A tyrosine on one helix of the target, an XRE family transcriptional regulator from Lachnospiraceae, lay at the center of this site, touched by all three CDR loops of the starting nanobody. Every structure and effect reported here came from computational prediction of the interface, not from measurement.

Target: MVGKMPEFKDMLKYFRIKEGLSQSELAEKLGMSASRISMYEVGKREPDFESEEKIADFFNTDLNTLRGRDVETNSNKISDPDIRRIQRAREKMSEQEKSKMMKILEASFDDYFGDDFIDEDND

Starting nanobody: EVQLVESGGGLVQAGGSLRLSCAASGFTISEGISTWYRQAPGKEREWVAAILEDGDTRYADSVKGRFTISRDNSKNTVYLQMNSLKPEDTAVYYCNVFGLVGGRYFSDYWGQGTQVTVSS

Co-folded model of the target and the binder:
Amino acid sequence: MVGKMPEFKDMLKYFRIKEGLSQSELAEKLGMSASRISMYEVGKREPDFESEEKIADFFNTDLNTLRGRDVETNSNKISDPDIRRIQRAREKMSEQEKSKMMKILEASFDDYFGDDFIDEDND
Amino acid sequence: EVQLVESGGGLVQAGGSLRLSCAASGFTISEGISTWYRQAPGKEREWVAAILEDGDTRYADSVKGRFTISRDNSKNTVYLQMNSLKPEDTAVYYCNVFGLVGGRYFSDYWGQGTQVTVSS
Repeated sequence: MVGKMPEFKDMLKYFRIKEGLSQSELAEKLGMSASRISMYEVGKREPDFESEEKIADFFNTDLNTLRGRDVETNSNKISDPDIRRIQRAREKMSEQEKSKMMKILEASFDDYFGDDFIDEDND
Repeated sequence: EVQLVESGGGLVQAGGSLRLSCAASGFTISEGISTWYRQAPGKEREWVAAILEDGDTRYADSVKGRFTISRDNSKNTVYLQMNSLKPEDTAVYYCNVFGLVGGRYFSDYWGQGTQVTVSS
């Protein structure tokens, strides 16, 4: 039941369903056999580079997204304007400034920052 | 624990209606794409309808105008309203939710299926 990191086969199915297409309909639009699309989606066949580019172009996406490498759902859909402001500010910061920002946040809101950090009271 | 439970199947005369339900527990159903599939005996599983994370819907040509997929987030449930049923709609209907459920990992959850039988 535990999910896994997405792969090409998962992203192909995801994009296909988002367009409302059966495997046969997608195959027709790509000029490929339905069997080939089916094998891609079960992971029995990998596309070559040219086929991958064709698929990415059809879905108006890039190869990294199609390969599942840069897929971010909730973080890519950051709708909170305060979070977007913070993100833009961080893009302008040095690594030293970013580290300082995190130390301030952890010190001020420690109940909310438990991921990957060591409890400062032990240090 | 993750579960998808379908209900609402049964026997109906041609021209009739049924409403299928797919109730989710253990995850938030709107975080993935909810899809209905169907499979008649001796046939391949056929995609029927989908409702996307944002609420947009998609339909196979064979059911457009007759079937409506919907989602009630407060009940964590997806529905398939099936109108103007035909004998060729007879199948086991399966609920599927897949995508980046939980915001980090790709998941593909399936229900056990519910039988729909449309008599002439």

That tyrosine, Tyr14, shared its helix with target Lys13, Ile17 and Lys18, next to an N-terminal loop. All mutations were in the binder, which is numbered sequentially rather than by an antibody scheme. Each mutant was compared with the parent sequence, meaning the best design up to that point.

## Thr35Ser + Arg58His

Given Thr35Ser + Arg58His, the model expected essentially unaltered binding, so the parent sequence stayed. At CDR1 position 35, serine grazed target Ile17 as threonine had. In CDR2, histidine kept arginine's contact with target Gly20 but lost its hydrogen bond to the Lys18 backbone, suggesting that this bond was dispensable here.

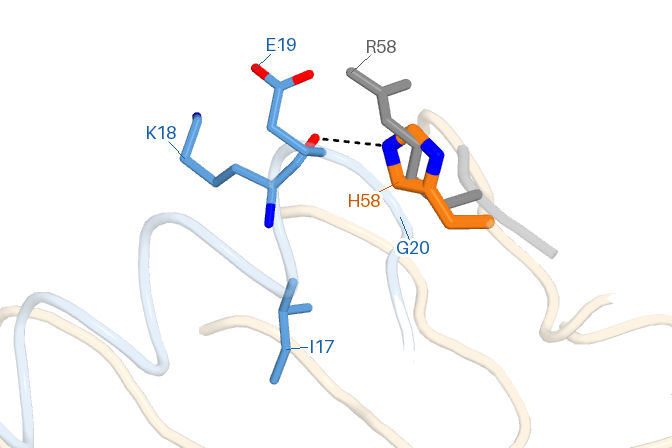
Arg58His beside target Ile17 through Gly20, with the old side chain gray, the new one orange and target residues blue. Here and below, any dashes link polar atoms that lie close in one sampled model; the text goes by what most predictions agree on, which may be fewer bonds.

## Phe98Leu + Ser107Val

There was reason to expect that Phe98Leu + Ser107Val strengthened binding, and both CDR3 mutations were carried forward. Leucine, like phenylalanine, lay against target Lys13, Tyr14 and Ile17. Valine brushed target Val2 as well as Gly3, while binder Tyr105 lost target Met5. The smaller leucine may have fitted the helix better, but neither mutation was tested alone.

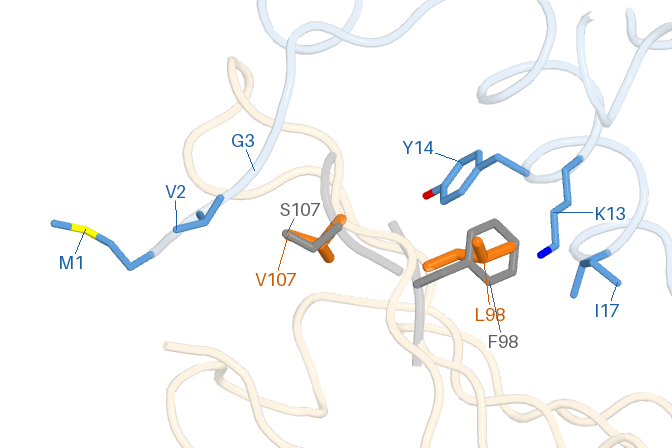
Phe98Leu + Ser107Val with target Val2, Gly3, Lys13, Tyr14 and Ile17.

## Thr35Tyr + Arg58Asn

The predicted effect of Thr35Tyr + Arg58Asn was much weaker binding, and the pair was dropped. Thr35 had skimmed target Ile17 and Arg58 had met target Lys18 and Gly20, but the mutant could not be placed reliably. Tyrosine's bulk near the helix was one possible cause.

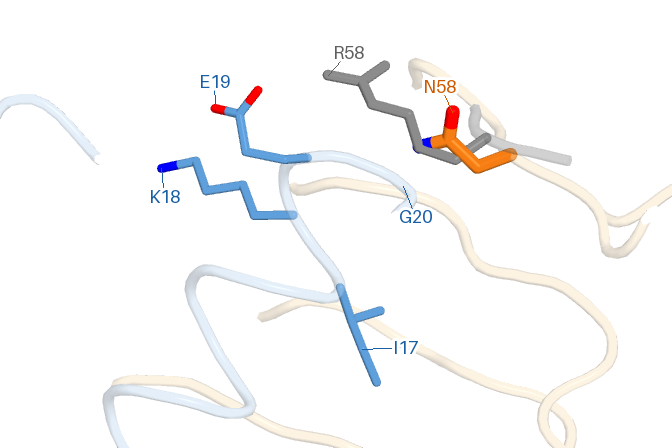
Arg58Asn near target Ile17, Lys18, Glu19 and Gly20.

## Arg58Asn + Phe106Lys

I judged Arg58Asn + Phe106Lys a heavy loser for predicted binding, and it was not kept. In CDR3, Phe106 had rested against target Pro6, Asp10 and Tyr14, with a backbone hydrogen bond to Lys4. Lysine would probably replace that ring poorly, although the mutant gave no dependable complex and Arg58Asn could also have contributed.

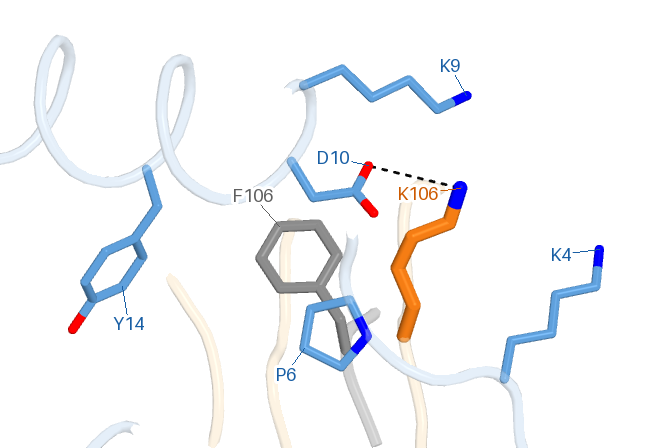
Phe106Lys among target Lys4, Pro6, Asp10 and Tyr14.

## Leu98Ile + Gly103Ser

Computationally, the Leu98Ile + Gly103Ser mutant bound comparably to the parent sequence, which was retained. Isoleucine covered target Lys13, Tyr14 and Ile17 as leucine had, and neither residue at CDR3 position 103 made steady contact. Binder Asn96 gained a hydrogen bond to target Lys13 without evident net benefit.

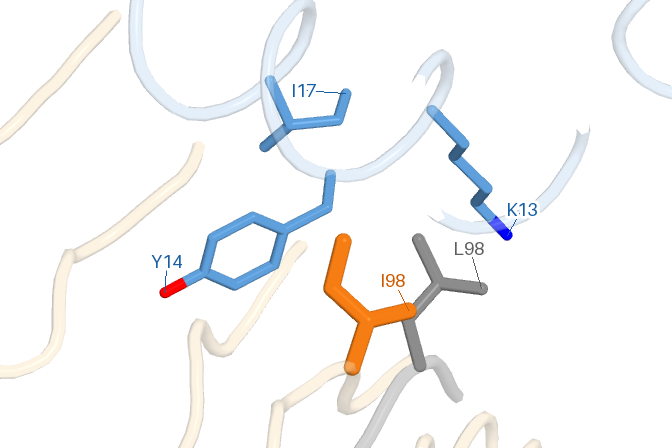
Leu98Ile against target Lys13, Tyr14 and Ile17.

## Ile33Val + Asn96Tyr

Given Ile33Val + Asn96Tyr, the model expected diminished binding, and the mutant was set aside. Shortening CDR1 residue 33 traded target Tyr14 for Ile17 while keeping Lys18. In CDR3, Asn96 had grazed target Lys13, whereas tyrosine settled on Ile17. Binder Trp47 lost its own contact with that isoleucine, perhaps through crowding.

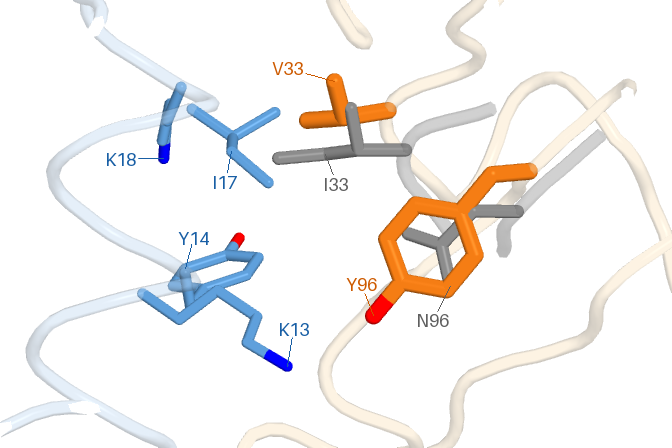
Ile33Val + Asn96Tyr with target Lys13, Tyr14, Ile17 and Lys18.

## Leu98Phe + Leu100Ile

Leu98Phe + Leu100Ile was expected to weaken binding and was discarded. Phenylalanine met the same helix residues as leucine, while CDR3 residue 100 shifted from target Pro6 to Met11, Tyr14 and Val71. Binder Trp47 and Asn96 also gained contacts, so the contacts alone did not explain the decline.

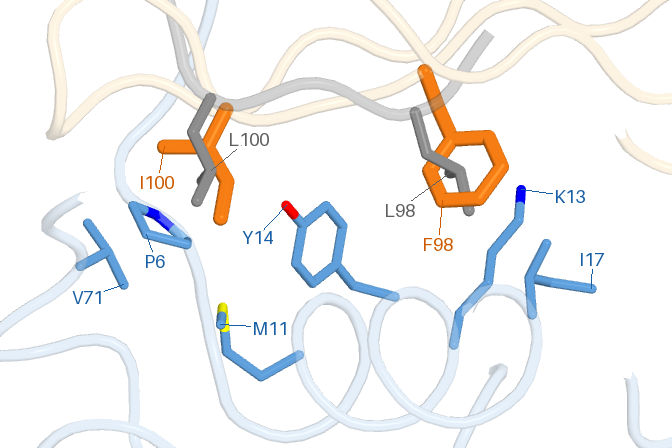
Leu98Phe + Leu100Ile with target Pro6, Met11, Lys13, Tyr14, Ile17 and Val71.

## Arg104His + Phe106Asp

The modelled effect of Arg104His + Phe106Asp was sharply reduced engagement, leaving the parent sequence in place. No trustworthy bound arrangement emerged. Arg104 had only skimmed target Lys4 through Pro6, so the likelier cause was exchanging the Phe106 ring for a negative charge near target Asp10.

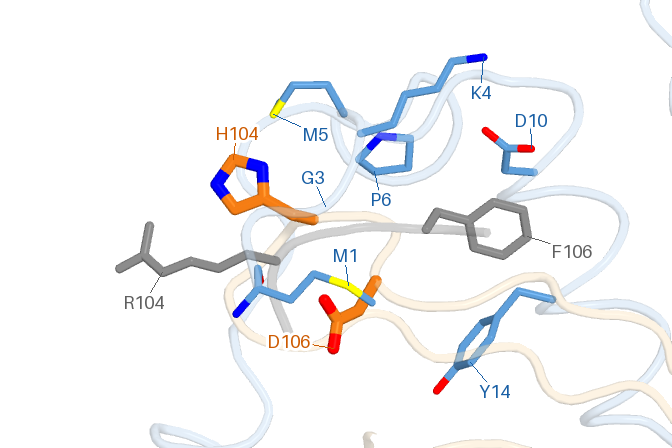
Arg104His + Phe106Asp near target Lys4, Met5, Pro6, Asp10 and Tyr14.

## Arg58Tyr + Leu98Arg

I counted Arg58Tyr + Leu98Arg a large loss for predicted binding, and it went no further. The mutant's position on the target was uncertain. Arginine plausibly disturbed the nonpolar packing of Leu98 against target Tyr14 and Ile17, but its effect could not be separated from replacing Arg58.

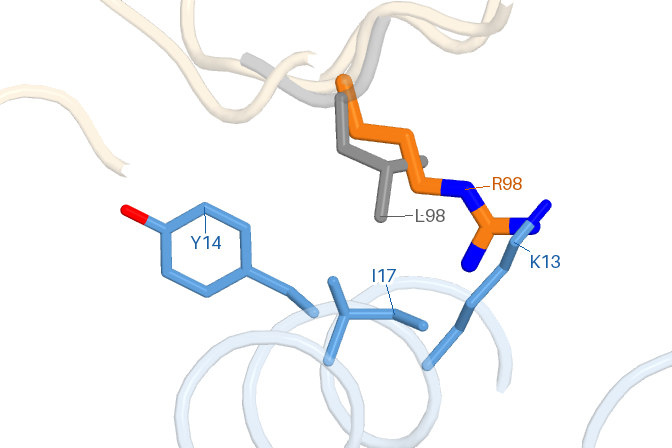
Leu98Arg laid onto the earlier design's pose, beside target Lys13, Tyr14 and Ile17.

## Gly32Phe + Thr35Asn

Computationally, Gly32Phe + Thr35Asn bound far more favorably, and this mutant became the parent sequence. In CDR1, Gly32 had made no steady contact, whereas phenylalanine met target Met1, joined by binder Val2 and Phe27. Asn35 sat more fully against target Ile17 than threonine had, and binder Trp47 reached target Leu21. A nonpolar cluster around the methionine may have helped outweigh the lost hydrogen bond from binder Glu53 to target Tyr14, though the credit belonged to the pair.

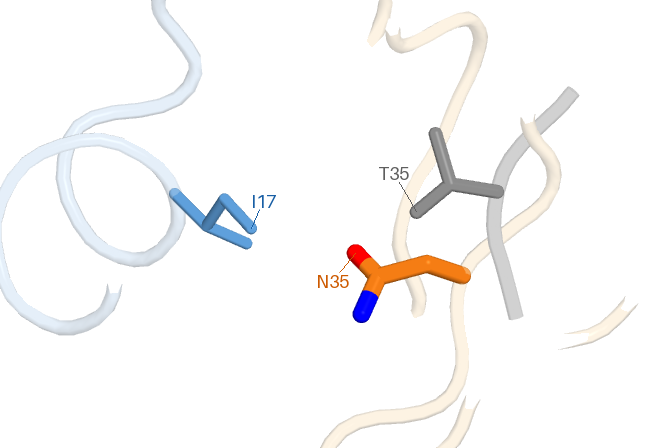
Thr35Asn beside target Ile17.

## Leu100Ser + Arg104Ala

Given Leu100Ser + Arg104Ala, the model expected poorer binding, and neither mutation was kept. Leu100 had by now nestled against target Pro6, Met11 and Tyr14, whereas the small, polar serine made no lasting contact. Residue 104 touched the target only lightly before and after, so lost leucine packing seemed the likelier cause.

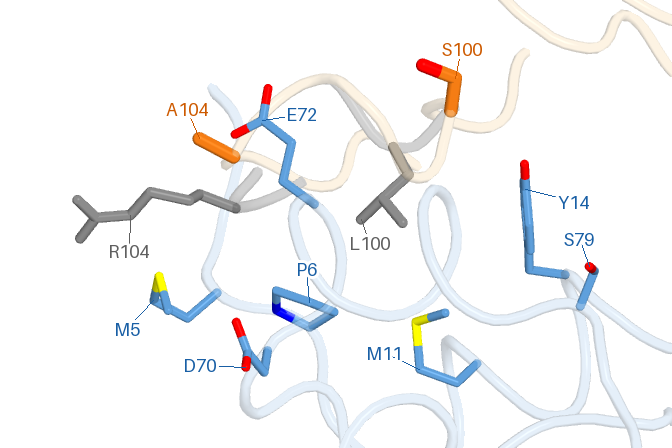
Leu100Ser + Arg104Ala with target Met5, Pro6, Met11 and Tyr14.

## Asn96Tyr

There was reason to expect that Asn96Tyr alone made binding stronger, and it joined the parent sequence. Asparagine had lacked a steady partner in this background, while the longer tyrosine both lay against and hydrogen-bonded to target Lys13. Binder Tyr37 gained a hydrogen bond to target Arg16, although binder Asp108 lost its salt bridge to target Lys13 and binder Phe106 left target Tyr14. The earlier setback with this tyrosine may therefore have reflected Ile33Val or the different background.

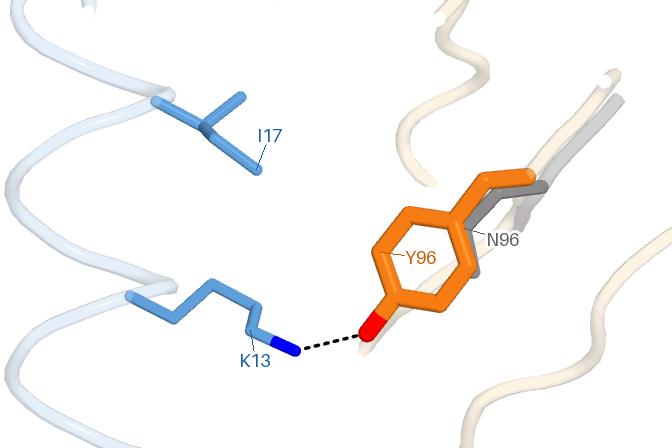
Asn96Tyr beside target Lys13 and Ile17.

## Phe32Leu + Arg58Leu

The predicted effect of Phe32Leu + Arg58Leu was a steep fall in binding, and the pair was rejected. Residue 32 lost target Met1, as did binder Val2 and Phe27. Leu58 only grazed the target and could not supply arginine's hydrogen bond to the Lys18 backbone, while binder Asn35 left target Ile17. Either mutation could have driven the fall.

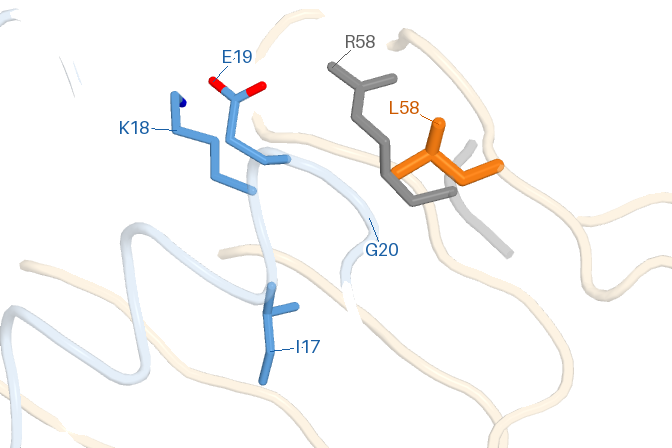
Arg58Leu near target Ile17, Lys18, Glu19 and Gly20.

## Arg104Thr

I rated Arg104Thr neutral for predicted binding, and the parent sequence stood. Arginine had by this stage formed a salt bridge with target Glu72, whereas threonine merely brushed target Lys4 through Pro6 and Val71. The bridge apparently added little.

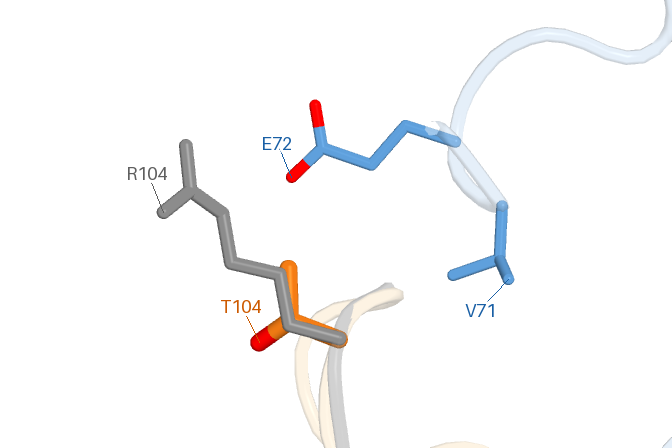
Arg104Thr near target Val71 and Glu72.

## Gly103Arg

Computationally, the Gly103Arg mutant bound about as well as the parent sequence and was not adopted. Glycine had scarcely reached target Val71, while arginine formed salt bridges with target Asp70 and Glu72. The cost of shedding water may have offset that attraction.

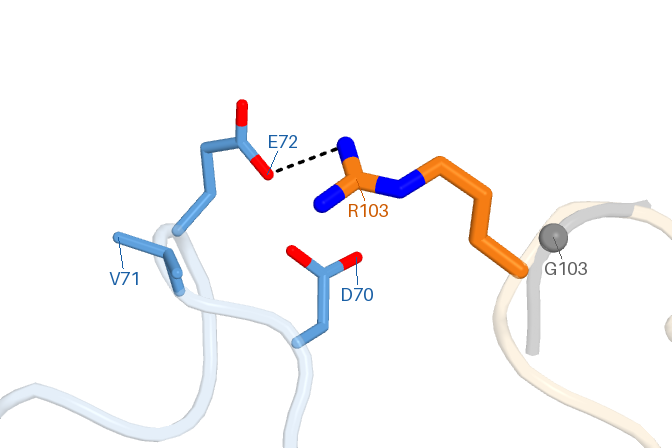
Gly103Arg beside target Asp70, Val71 and Glu72.

## What the predictions favored

The best design carried Gly32Phe + Thr35Asn + Asn96Tyr + Phe98Leu + Ser107Val. Its interface was confidently modelled, and its predicted binding was far better than the starting nanobody's.

Final nanobody: EVQLVESGGGLVQAGGSLRLSCAASGFTISEFISNWYRQAPGKEREWVAAILEDGDTRYADSVKGRFTISRDNSKNTVYLQMNSLKPEDTAVYYCYVLGLVGGRYFVDYWGQGTQVTVSS

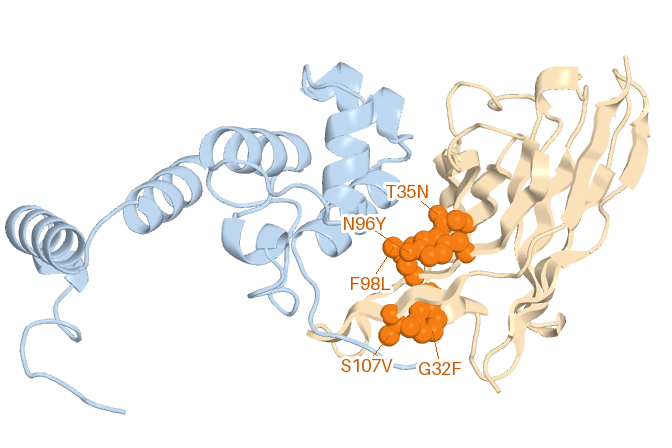
The final complex, with the target pale blue, the binder pale orange and side chains that differ from the start as orange spheres.

The predictions favored largely nonpolar coverage of the target helix around Tyr14, using binder Ile33, leucine or isoleucine at 98, and Leu100. Binder Tyr96 against target Lys13 was the only gain traced to a single mutation. Along the target's N-terminal stretch, the favored designs placed binder aromatics, Phe32 on target Met1 and Phe106 on target Pro6. Binder Asn35 and Trp47 covered target Ile17, and binder Val107 also met target Met1.

The predictions argued against charge at binder positions 98 and 106, a small polar residue at 100, tyrosine at 35 and shrinking Phe32, although each warning came from paired mutations. Binder Arg58 was safest retained: histidine was tolerated, but every mutant with asparagine, tyrosine or leucine there fared far worse. Salt bridges from binder positions 103 and 104 to the target's acidic Asp70 and Glu72 made little predicted difference.